# Substitutions in a minibinder against mannosyl-glycoprotein endo-beta-N-acetylglucosaminidase

The target is mannosyl-glycoprotein endo-beta-N-acetylglucosaminidase from Cytophagales.

Target sequence: MFGLTVLSGLIAFSQTVIAQTSKKAAASGLAKKASEKRPPVFPTFQSEAQLRQAVYDSAATFVGKTEKTNQNDGAWIAAINRFNHLPKNAHYCASAFYYVHAINGVKLPVVGVGMVRSYFSQAKNIIYKRNGRGNQRIGKKPGRMDAVSIFASHVEGIAQDRYDPDEDDRVKCIGFNTTGGKGTKGGCYINYRRTAEIKMIANWITPYFTSLQSTSI

Starting binder sequence: MSEEEKEEEKDRLEDEAEDEYFRLMVAALKDPSKEKYEEILRVLERAKKEGILSPENVKQHIYLVNYNWEGVEKGEYDPKNNNFFGLPEEE

The predicted pose of the binder on its target:
């Protein structure tokens, strides 16, 4: 007679309030919750293009970093997931996408930052749909760090300034939790993605930047 | 049904299952209860059994569900602080 022992109660990889400290503080090496009473200071962007470039540059610092054993492992992955209060070995394509925005002061208004579908759940932000129509009100073609939905459950950022899915057959993307080709370890890479495989593209940055402009004067 | 139509149907079922998981998970993140987490697990196991979602995707989803529920059980998760899964902060 075999008894099955169900082991539940693995220690949750819970994030503390300290782990929620501004990434600006973490980027500067600061995690000082108790000594600060004001919000973190982030760069002021002079243009949307400058904001898009800053987010991309933050993501690009990870290009070439790999998983330790191809099991979503490594200190840099664990740090990204901890920042977002996720388990250290969680799939991290969405978590890292949020992270590179957040450390630039761009808090994307999505629910569940570690879930890919969070970035494609609001029709007003979808500017392209395969076999459908995107929202045309934003009035921009896809651009740098727009979110790309690909595969069953994967998100990447556009890694070029201009892309027209109606004319171009591929786009350069920066992605986490992916490979750079056959035989490479999982990690952060820049890859060409075929337009035919892209399900949706979402623009979160234009509405965010516009909202900053409207709160001044 | 042609091979093209079968592939389109499979893609549609996959998208619907991922949308259902997302909707249920968002509801659990905003207002946790054991019943909500148990429903998510049942939906995921059904989607795996029916071949609609890959076993690897289901395994990852279950990992996140169990992680969040354990945080709720231990009193370590607070939806008001928006600090698990990075929910937007309330103004």
């Amino acid at each position: 007679m075999f008894g099955l022992t169900v082991l539940s109660g693995l220690i949750a990889f819970s994030q503390t309030v300290i782990a929620q400290t501004s990434k600006k503080a973490a980027a500067s090496g600061l995690a000082k919750k108790a000594s600060e009473k004001r919000p973190p200071v982030f760069p002021t962007f002079q243009s949307e293009a400058q904001l898009r470039q800053a987010v991309y540059d933050s993501a690009a610092t990870f290009v070439g970093k790999t998983e330790k054993t191809n099991q979503n492992d490594g200190a840099w992955i664990a740090a990204i997931n901890r920042f977002n209060h996720l388990p250290k070995n969680a799939h991290y394509c969405a978590s890292a996408f949020y992270y590179v925005h957040a450390i630039n002061g761009v808090k994307l208004p999505v629910v569940g930052v570690g879930m890919v579908r969070s970035y494609f759940s609001q029709a007003k932000n979808i500017i392209y749909k395969r076999n459908g129509r995107g929202n045309q009100r934003i009035g921009k073609k896809p651009g740098r760090m727009d979110a790309v939905s690909i595969f069953a459950s994967h998100v990447e950022g556009i890694a070029q300034d201009r892309y027209d899915p109606d004319e171009d057959d591929r786009v350069k993307c920066i992605g986490f939790n992916t490979t750079g080709g056959k035989g490479t370890k999982g990690g952060c890479y820049i890859n060409y993605r075929r337009t035919a495989e892209i399900k949706m593209i979402a623009n979160w940055i234009t509405p965010y930047f516009t909202s900053l402009q409207s709160t001044s004067i | 049904m042609s091979e093209e139509e079968k592939e389109e149907e499979k893609d549609r079922l996959e998208d619907e299952a991922e949308d259902e998981y997302f909707r249920l998970m968002v509801a659990a993140l905003k207002d946790p209860s054991k019943e909500k987490y148990e429903e998510i697990l049942r939906v995921l196991e059904r989607a795996k059994k029916e071949g609609i979602l890959s076993p690897e995707n289901v395994k990852q989803h279950i990992y996140l569900v169990n992680y969040n529920w354990e945080g709720v059980e231990k009193g370590e998760y607070d939806p008001k602080n928006n600090n698990f899964f990075g929910l937007p902060e309330e103004e």

All structures and binding effects here are computed predictions, not measurements.

## K74L and G86E

According to the prediction, the K74L/G86E mutant binds worse than the starting design, which remains the parent sequence. Binder position 74, in helix 3, makes no lasting target contact as either residue. In the binder's loop, Gly86 grazes target Tyr98 and Val110, whereas Glu86 lies against target His85. The binder shifts, gaining contacts through Asn82 but losing packing at Gln60, Leu64 and Leu87. The loop may need glycine's flexibility, though the two substitutions cannot be separated.

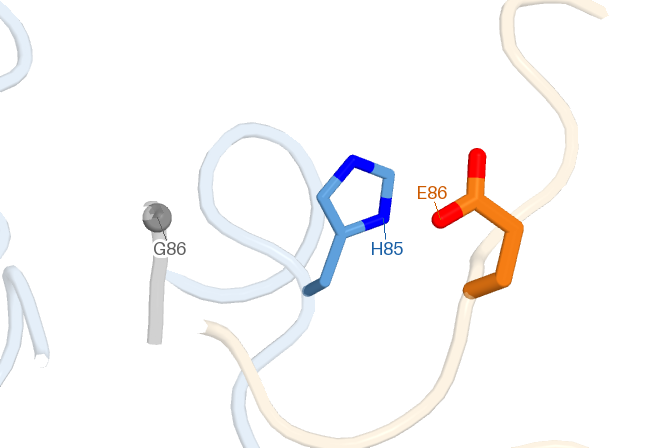
G86E near target His85, with the old binder overlaid on the new pose, the old residue gray, the new one orange and the target blue. In every panel, a dashed line is a polar contact in that particular model; the text goes by what most predictions agree on, which may be fewer bonds.

## L29M and Y63F

L29M/Y63F comes back with lower predicted affinity than the parent sequence. In binder helix 1, Met29 packs against target Met115, which Leu29 only brushes. In helix 3, Phe63 keeps target Pro87 and Ala90 but loses Asn89, and binder Gln60 loses its hydrogen bond to the target His91 backbone. The tyrosine hydroxyl may help seat the helix on this partly polar loop.

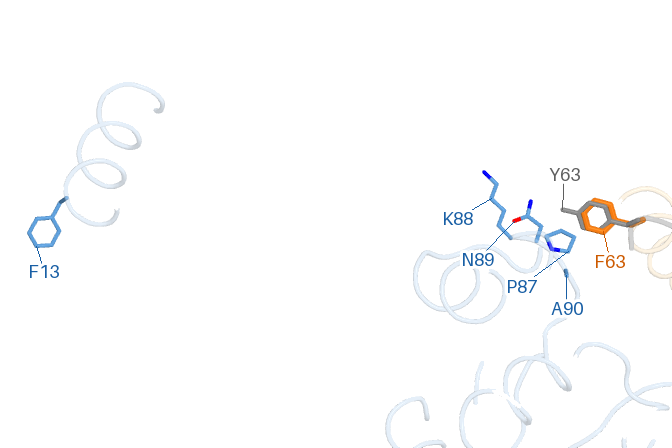
Y63F with target Pro87, Lys88, Asn89 and Ala90.

## E18I and N81Q

Relative to the parent sequence, E18I/N81Q makes the predicted interaction much weaker. Binder Ile18 still rests on target Arg117, Gln81 only grazes target Thr16, and the shifted binder loses Gln60's contact with target Ala90. Removing a negative charge beside an arginine could be costly, but the contacts alone do not explain so large a drop.

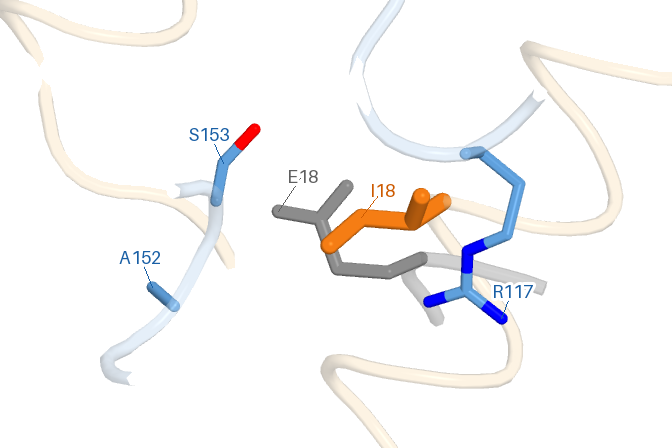
E18I with target Arg117, Ala152 and Ser153.

## F85L and E89Q

Predicted affinity for F85L/E89Q stays about the same, and the parent sequence is kept. Binder Phe85 only skims target Asn84, His85 and Val113, while Leu85 and both versions of position 89 make no stable contact, so there seems little to lose. Binder Gln60 again leaves target Ala90, suggesting that this contact alone matters little.

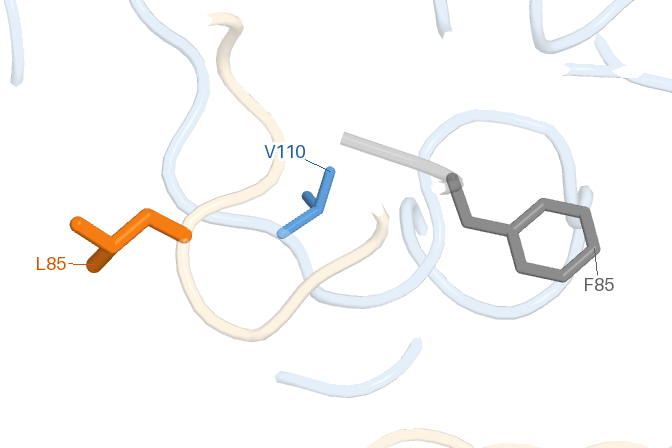
F85L near target Val110, with the old binder overlaid on the new pose.

## N83E and F85M

The N83E/F85M mutant is predicted to bind better and becomes the parent sequence. Binder Asn83 lies against target His85, whereas Glu83, in a shifted pose, forms a salt bridge with target Lys107. Binder Met85 replaces phenylalanine's glancing contacts with a backbone-to-backbone hydrogen bond to target Gly112. Either could help anchor the binder's loop, and neither substitution can take the credit alone.

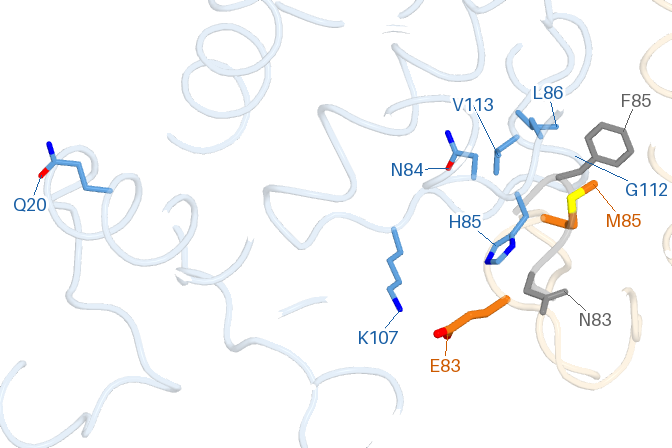
F85M and N83E with target Asn84, His85, Lys107, Gly112 and Val113.

## Y67L and F84Y

For Y67L/F84Y, computed affinity is down from the new parent sequence. Binder Tyr67 covers target Leu86 and Pro87, while Leu67 sits on Pro87 and Ala90. Binder Tyr84 gives up phenylalanine's packing against target Asn84 and His85. As the binder moves, its Asp15 loses a salt bridge to target Lys199 and its Gln60 lets go of target His91. New contacts with target Arg130 and Asn131 apparently fail to compensate.

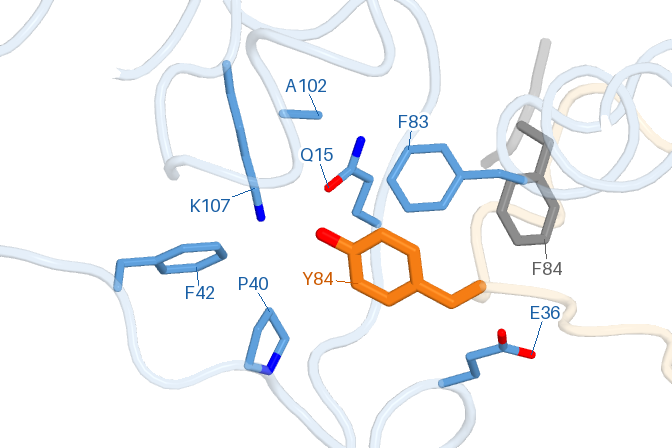
F84Y with target Phe42, Phe83, Ala102 and Lys107, the old binder overlaid on the new pose.

## V26F and Y67G

Compared with the parent sequence, V26F/Y67G makes the modelled interaction far weaker. No reliable pose emerges, so the new contacts are unknown. Glycine removes the binder ring that covers target Leu86 and Pro87 and tends to destabilize helices, while phenylalanine may be too bulky for Val26's place against target Val111.

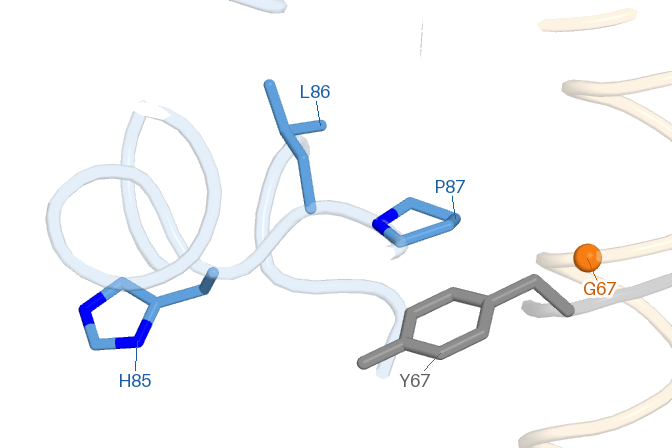
Y67G with target His85, Leu86 and Pro87.

## V26Q and Y67H

Predicted affinity for V26Q/Y67H goes up, and both substitutions join the parent sequence. Binder Gln26 keeps the packing against target Val111 and adds a hydrogen bond to its backbone. Binder His67 likewise keeps target Leu86 and Pro87, while also packing against target His85 and bonding to its backbone. Loops often leave backbone groups exposed, which may explain why side chains that both pack and hydrogen-bond suit these sites.

The pose adjusts too. Binder Gln60 and Tyr63 both bond to the target Asn89 backbone, and binder Leu29 reaches target Val111. These gains seem to outweigh lost packing at binder Leu64 and Pro88 and the loss of Met85's bond to target Gly112.

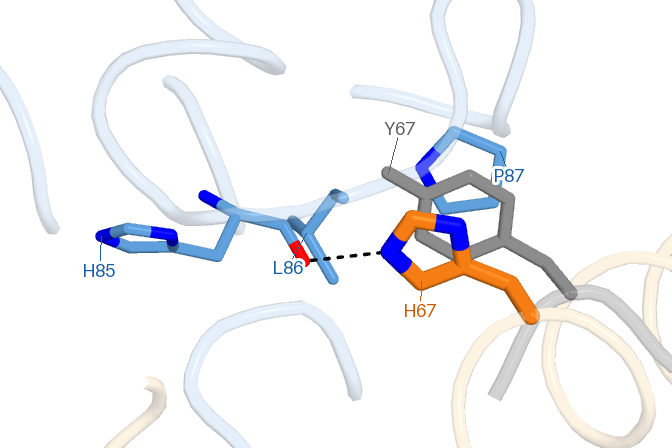
Y67H with target His85, Leu86 and Pro87.

## E18Q and F22Y

According to the prediction, E18Q/F22Y binds far worse than the parent sequence. Binder Gln18 stays on target Arg117. Binder Tyr22 keeps phenylalanine's contacts with target Met115, Arg117, Ser118 and Ser121 and even adds a hydrogen bond to Ser121. The pose shifts, but these contacts do not explain the loss. As with E18I, a missing charge beside Arg117 is a candidate, as is the cost of burying a hydroxyl.

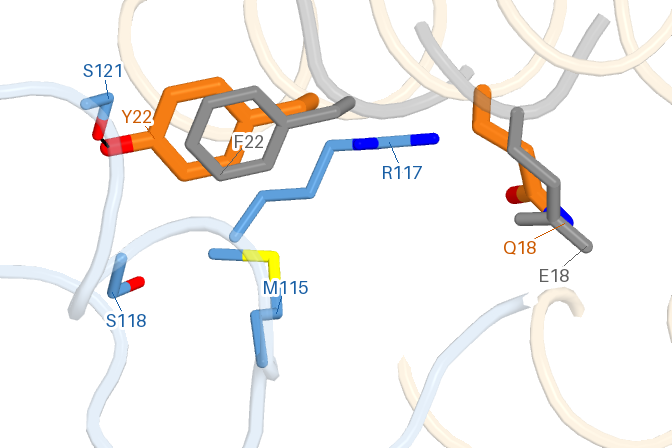
F22Y and E18Q with target Met115, Arg117, Ser118 and Ser121.

## M25W and H67M

M25W/H67M comes back with sharply lower predicted affinity and no trustworthy pose. Tryptophan may crowd the spot where binder Met25 meets target Met115, and a methionine side chain cannot reproduce binder His67's hydrogen bond to the target His85 backbone.

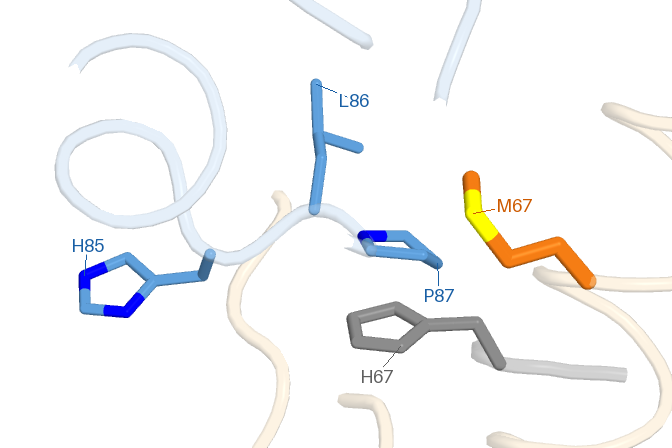
H67M with target His85, Leu86 and Pro87.

## E18H and Y63H

Relative to the parent sequence, E18H/Y63H greatly weakens the predicted interaction. Binder His18 hardly reaches target Arg117. Binder His63 retains only target Pro87, losing Ala90 and both the packing and hydrogen bond at Asn89. Binder Gln60 also loses its bonds to the target backbone. Both helices give up contacts, so either substitution could be responsible.

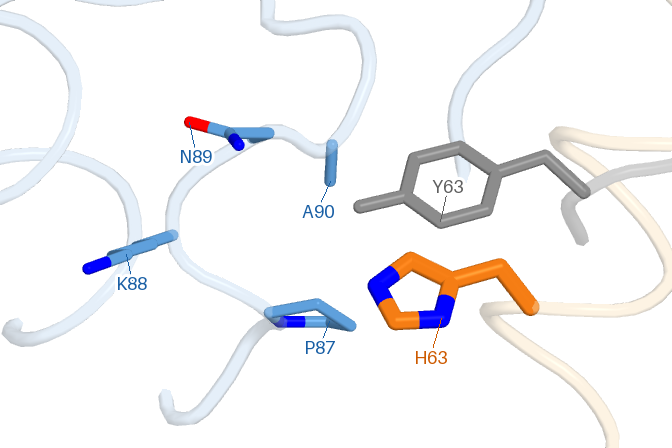
Y63H with target Pro87, Lys88, Asn89 and Ala90.

## Y63R and E90L

Predicted affinity for Y63R/E90L falls steeply. Binder Arg63 still touches target Pro87 and bonds to the Asn89 backbone, but no longer packs against Asn89 or Ala90. Binder Leu90 loses only glutamate's faint contact with target Arg82. A plausible reading is that the hydrogen bond is not enough without tyrosine's broad, rigid ring.

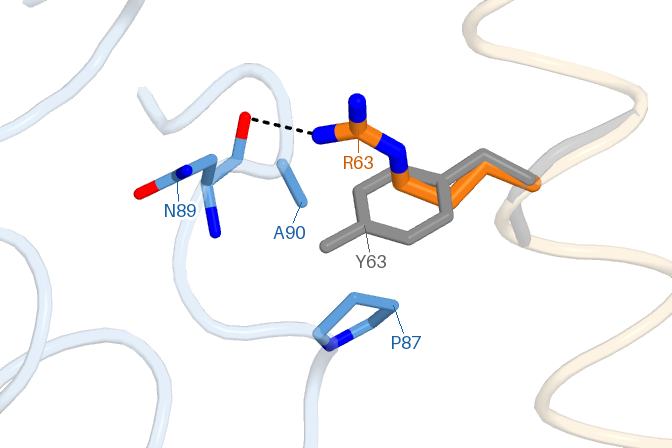
Y63R with target Pro87, Asn89 and Ala90, the old binder overlaid on the new pose.

## N57R and F84L

The N57R/F84L mutant is predicted to bind worse than the parent sequence. Binder Asn57 grazes target His91, whereas Arg57 hydrogen-bonds to target Ser153. Binder Leu84 stays against target His85, as phenylalanine does. The accompanying shift costs binder Gln60 its bonds to the target Asn89 and His91 backbone, which looks like a poor trade.

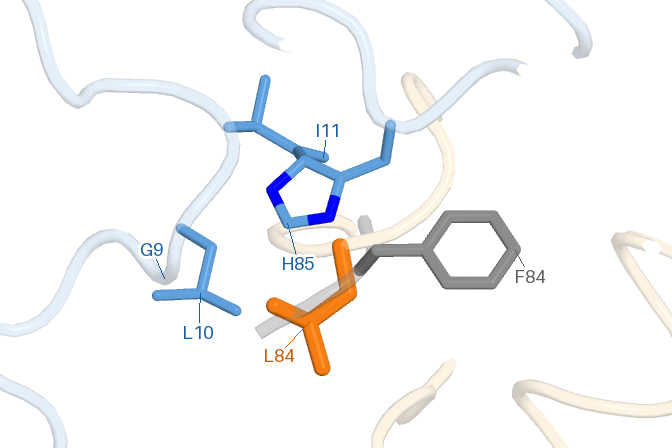
F84L with target Gly9, Leu10, Ile11 and His85, the old binder overlaid on the new pose.

## K30L and Q60T

For K30L/Q60T, computed affinity is far below that of the parent sequence. Binder Leu30 preserves lysine's packing against target Val111. Binder Thr60 still touches target His91 but makes neither of glutamine's bonds to the target backbone, probably because it is too short. Nearby, binder Tyr63 loses its bond to target Asn89 and its contact with Ala90.

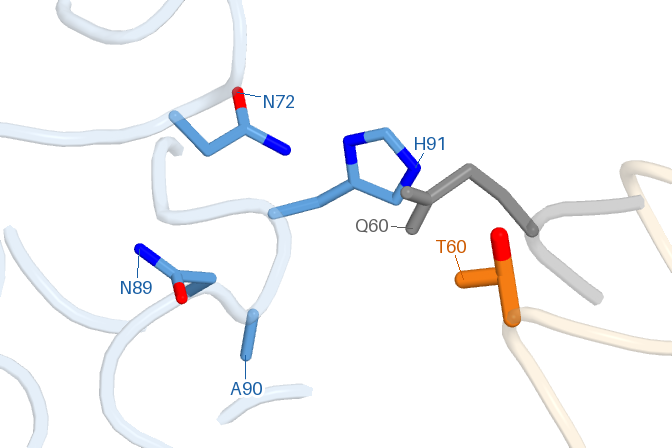
Q60T with target Asn72, Asn89, Ala90 and His91.

## D19E and Q60K

Against the parent sequence, D19E/Q60K makes the modelled interaction much weaker. Binder Glu19 keeps the salt bridge to target Arg117. Binder Lys60 packs against and bonds to target His91, but glutamine's bonds to the backbone are gone, and binder Tyr63 leaves target Asn89 and Ala90. An amide both donates and accepts hydrogen bonds while lysine only donates, so length alone seems insufficient.

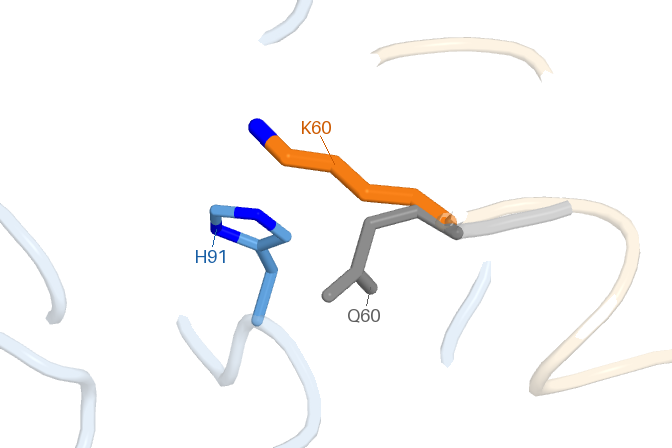
Q60K near target His91, with the old binder overlaid on the new pose.

## F22L and E83D

Predicted affinity for F22L/E83D goes down. Binder Leu22 keeps target Met115, Arg117 and Ser118 but misses Ser121. Binder Asp83 exchanges the salt bridge with target Lys107 for a backbone hydrogen bond with target His85. Binder Leu29, Tyr63 and His67 also lose contacts as the pose moves. Both substitutions are conservative but shorter, suggesting that reach matters.

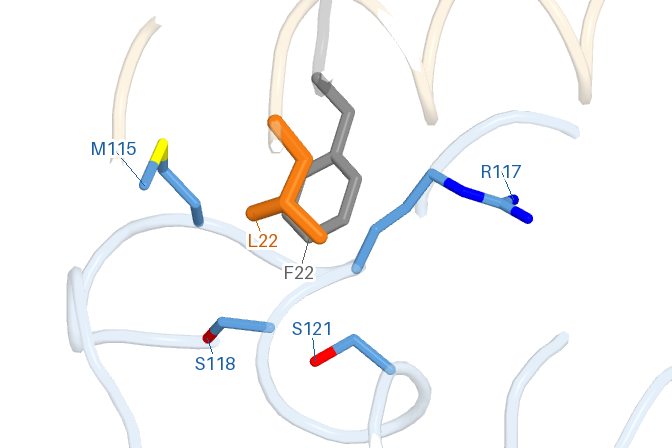
F22L with target Met115, Arg117, Ser118 and Ser121.

## Q26E and E90M

According to the prediction, Q26E/E90M binds worse than the parent sequence. Binder Glu26 still lies against target Val111 but no longer bonds to its backbone, as expected if that bond needs glutamine's amide as a donor. Binder Met90 loses the light touch on target Arg82, and binder Tyr63 loses its bond to target Asn89.

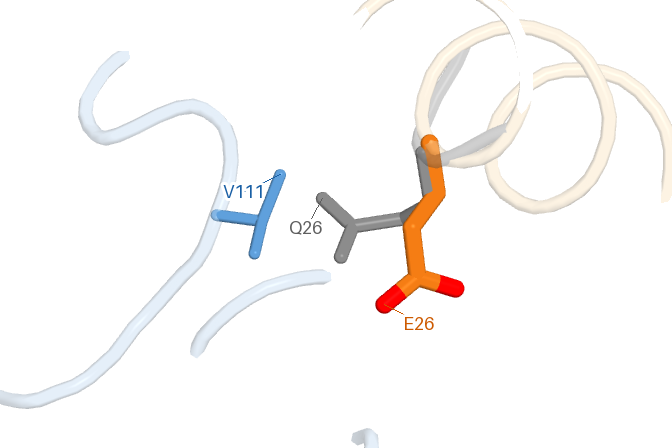
Q26E near target Val111, with the old binder overlaid on the new pose.

## K30R and Y63W

K30R/Y63W comes back with far lower predicted affinity, and the binder cannot be placed with confidence. Arginine keeps the charge of binder Lys30, which sits on target Val111. Tryptophan is the more drastic change, since it is larger than tyrosine and lacks its hydroxyl. It may not fit against target Pro87, Asn89 and Ala90, though without a pose that remains a guess.

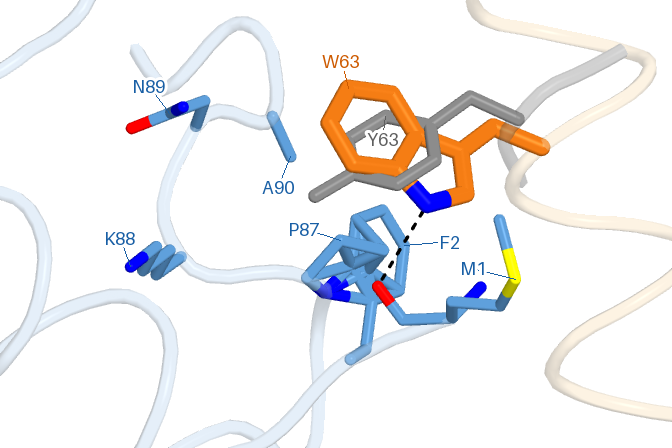
Y63W with target Pro87, Lys88, Asn89 and Ala90.

## What this target wants from a binder

The best design carries V26Q, Y67H, N83E and F85M. It is predicted to bind far better than the starting design, with a confidently modelled interface.

Final binder sequence: MSEEEKEEEKDRLEDEAEDEYFRLMQAALKDPSKEKYEEILRVLERAKKEGILSPENVKQHIYLVNHNWEGVEKGEYDPKNNEFMGLPEEE

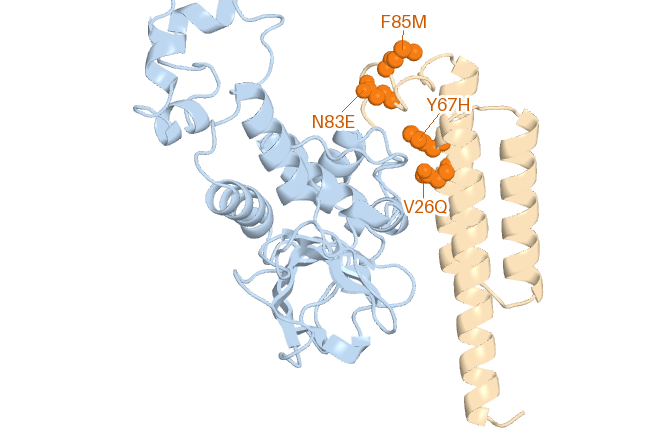
The final complex, with the target pale blue, the binder pale orange and side chains that differ from the start as orange spheres.

Because every mutant pairs two substitutions, preferences at single positions are inferences. On binder helix 1, the predictions favor acidic Asp15, Glu18 and Asp19 around target Arg117, and hydrophobic Phe22 and Met25 against target Met115. At target Val111 they favor binder Gln26, which both packs and bonds to the backbone, supported by Leu29 and Lys30.

On helix 3, they favor an amide at 60, tyrosine at 63 and histidine at 67. Together these cover the target loop from His85 to His91 and hydrogen-bond to its backbone. In the binder's loop, they favor a glutamate at 83 that reaches target Lys107, alongside Phe84, Met85 and Gly86.

The predictions argue against removing the charge at binder position 18, replacing Phe22, Gln60 or Tyr63, putting large aromatics at 25 or 26, or using a side chain without a ring at 67. New contacts elsewhere appear to be worth little if they pull helix 3 away from the target backbone.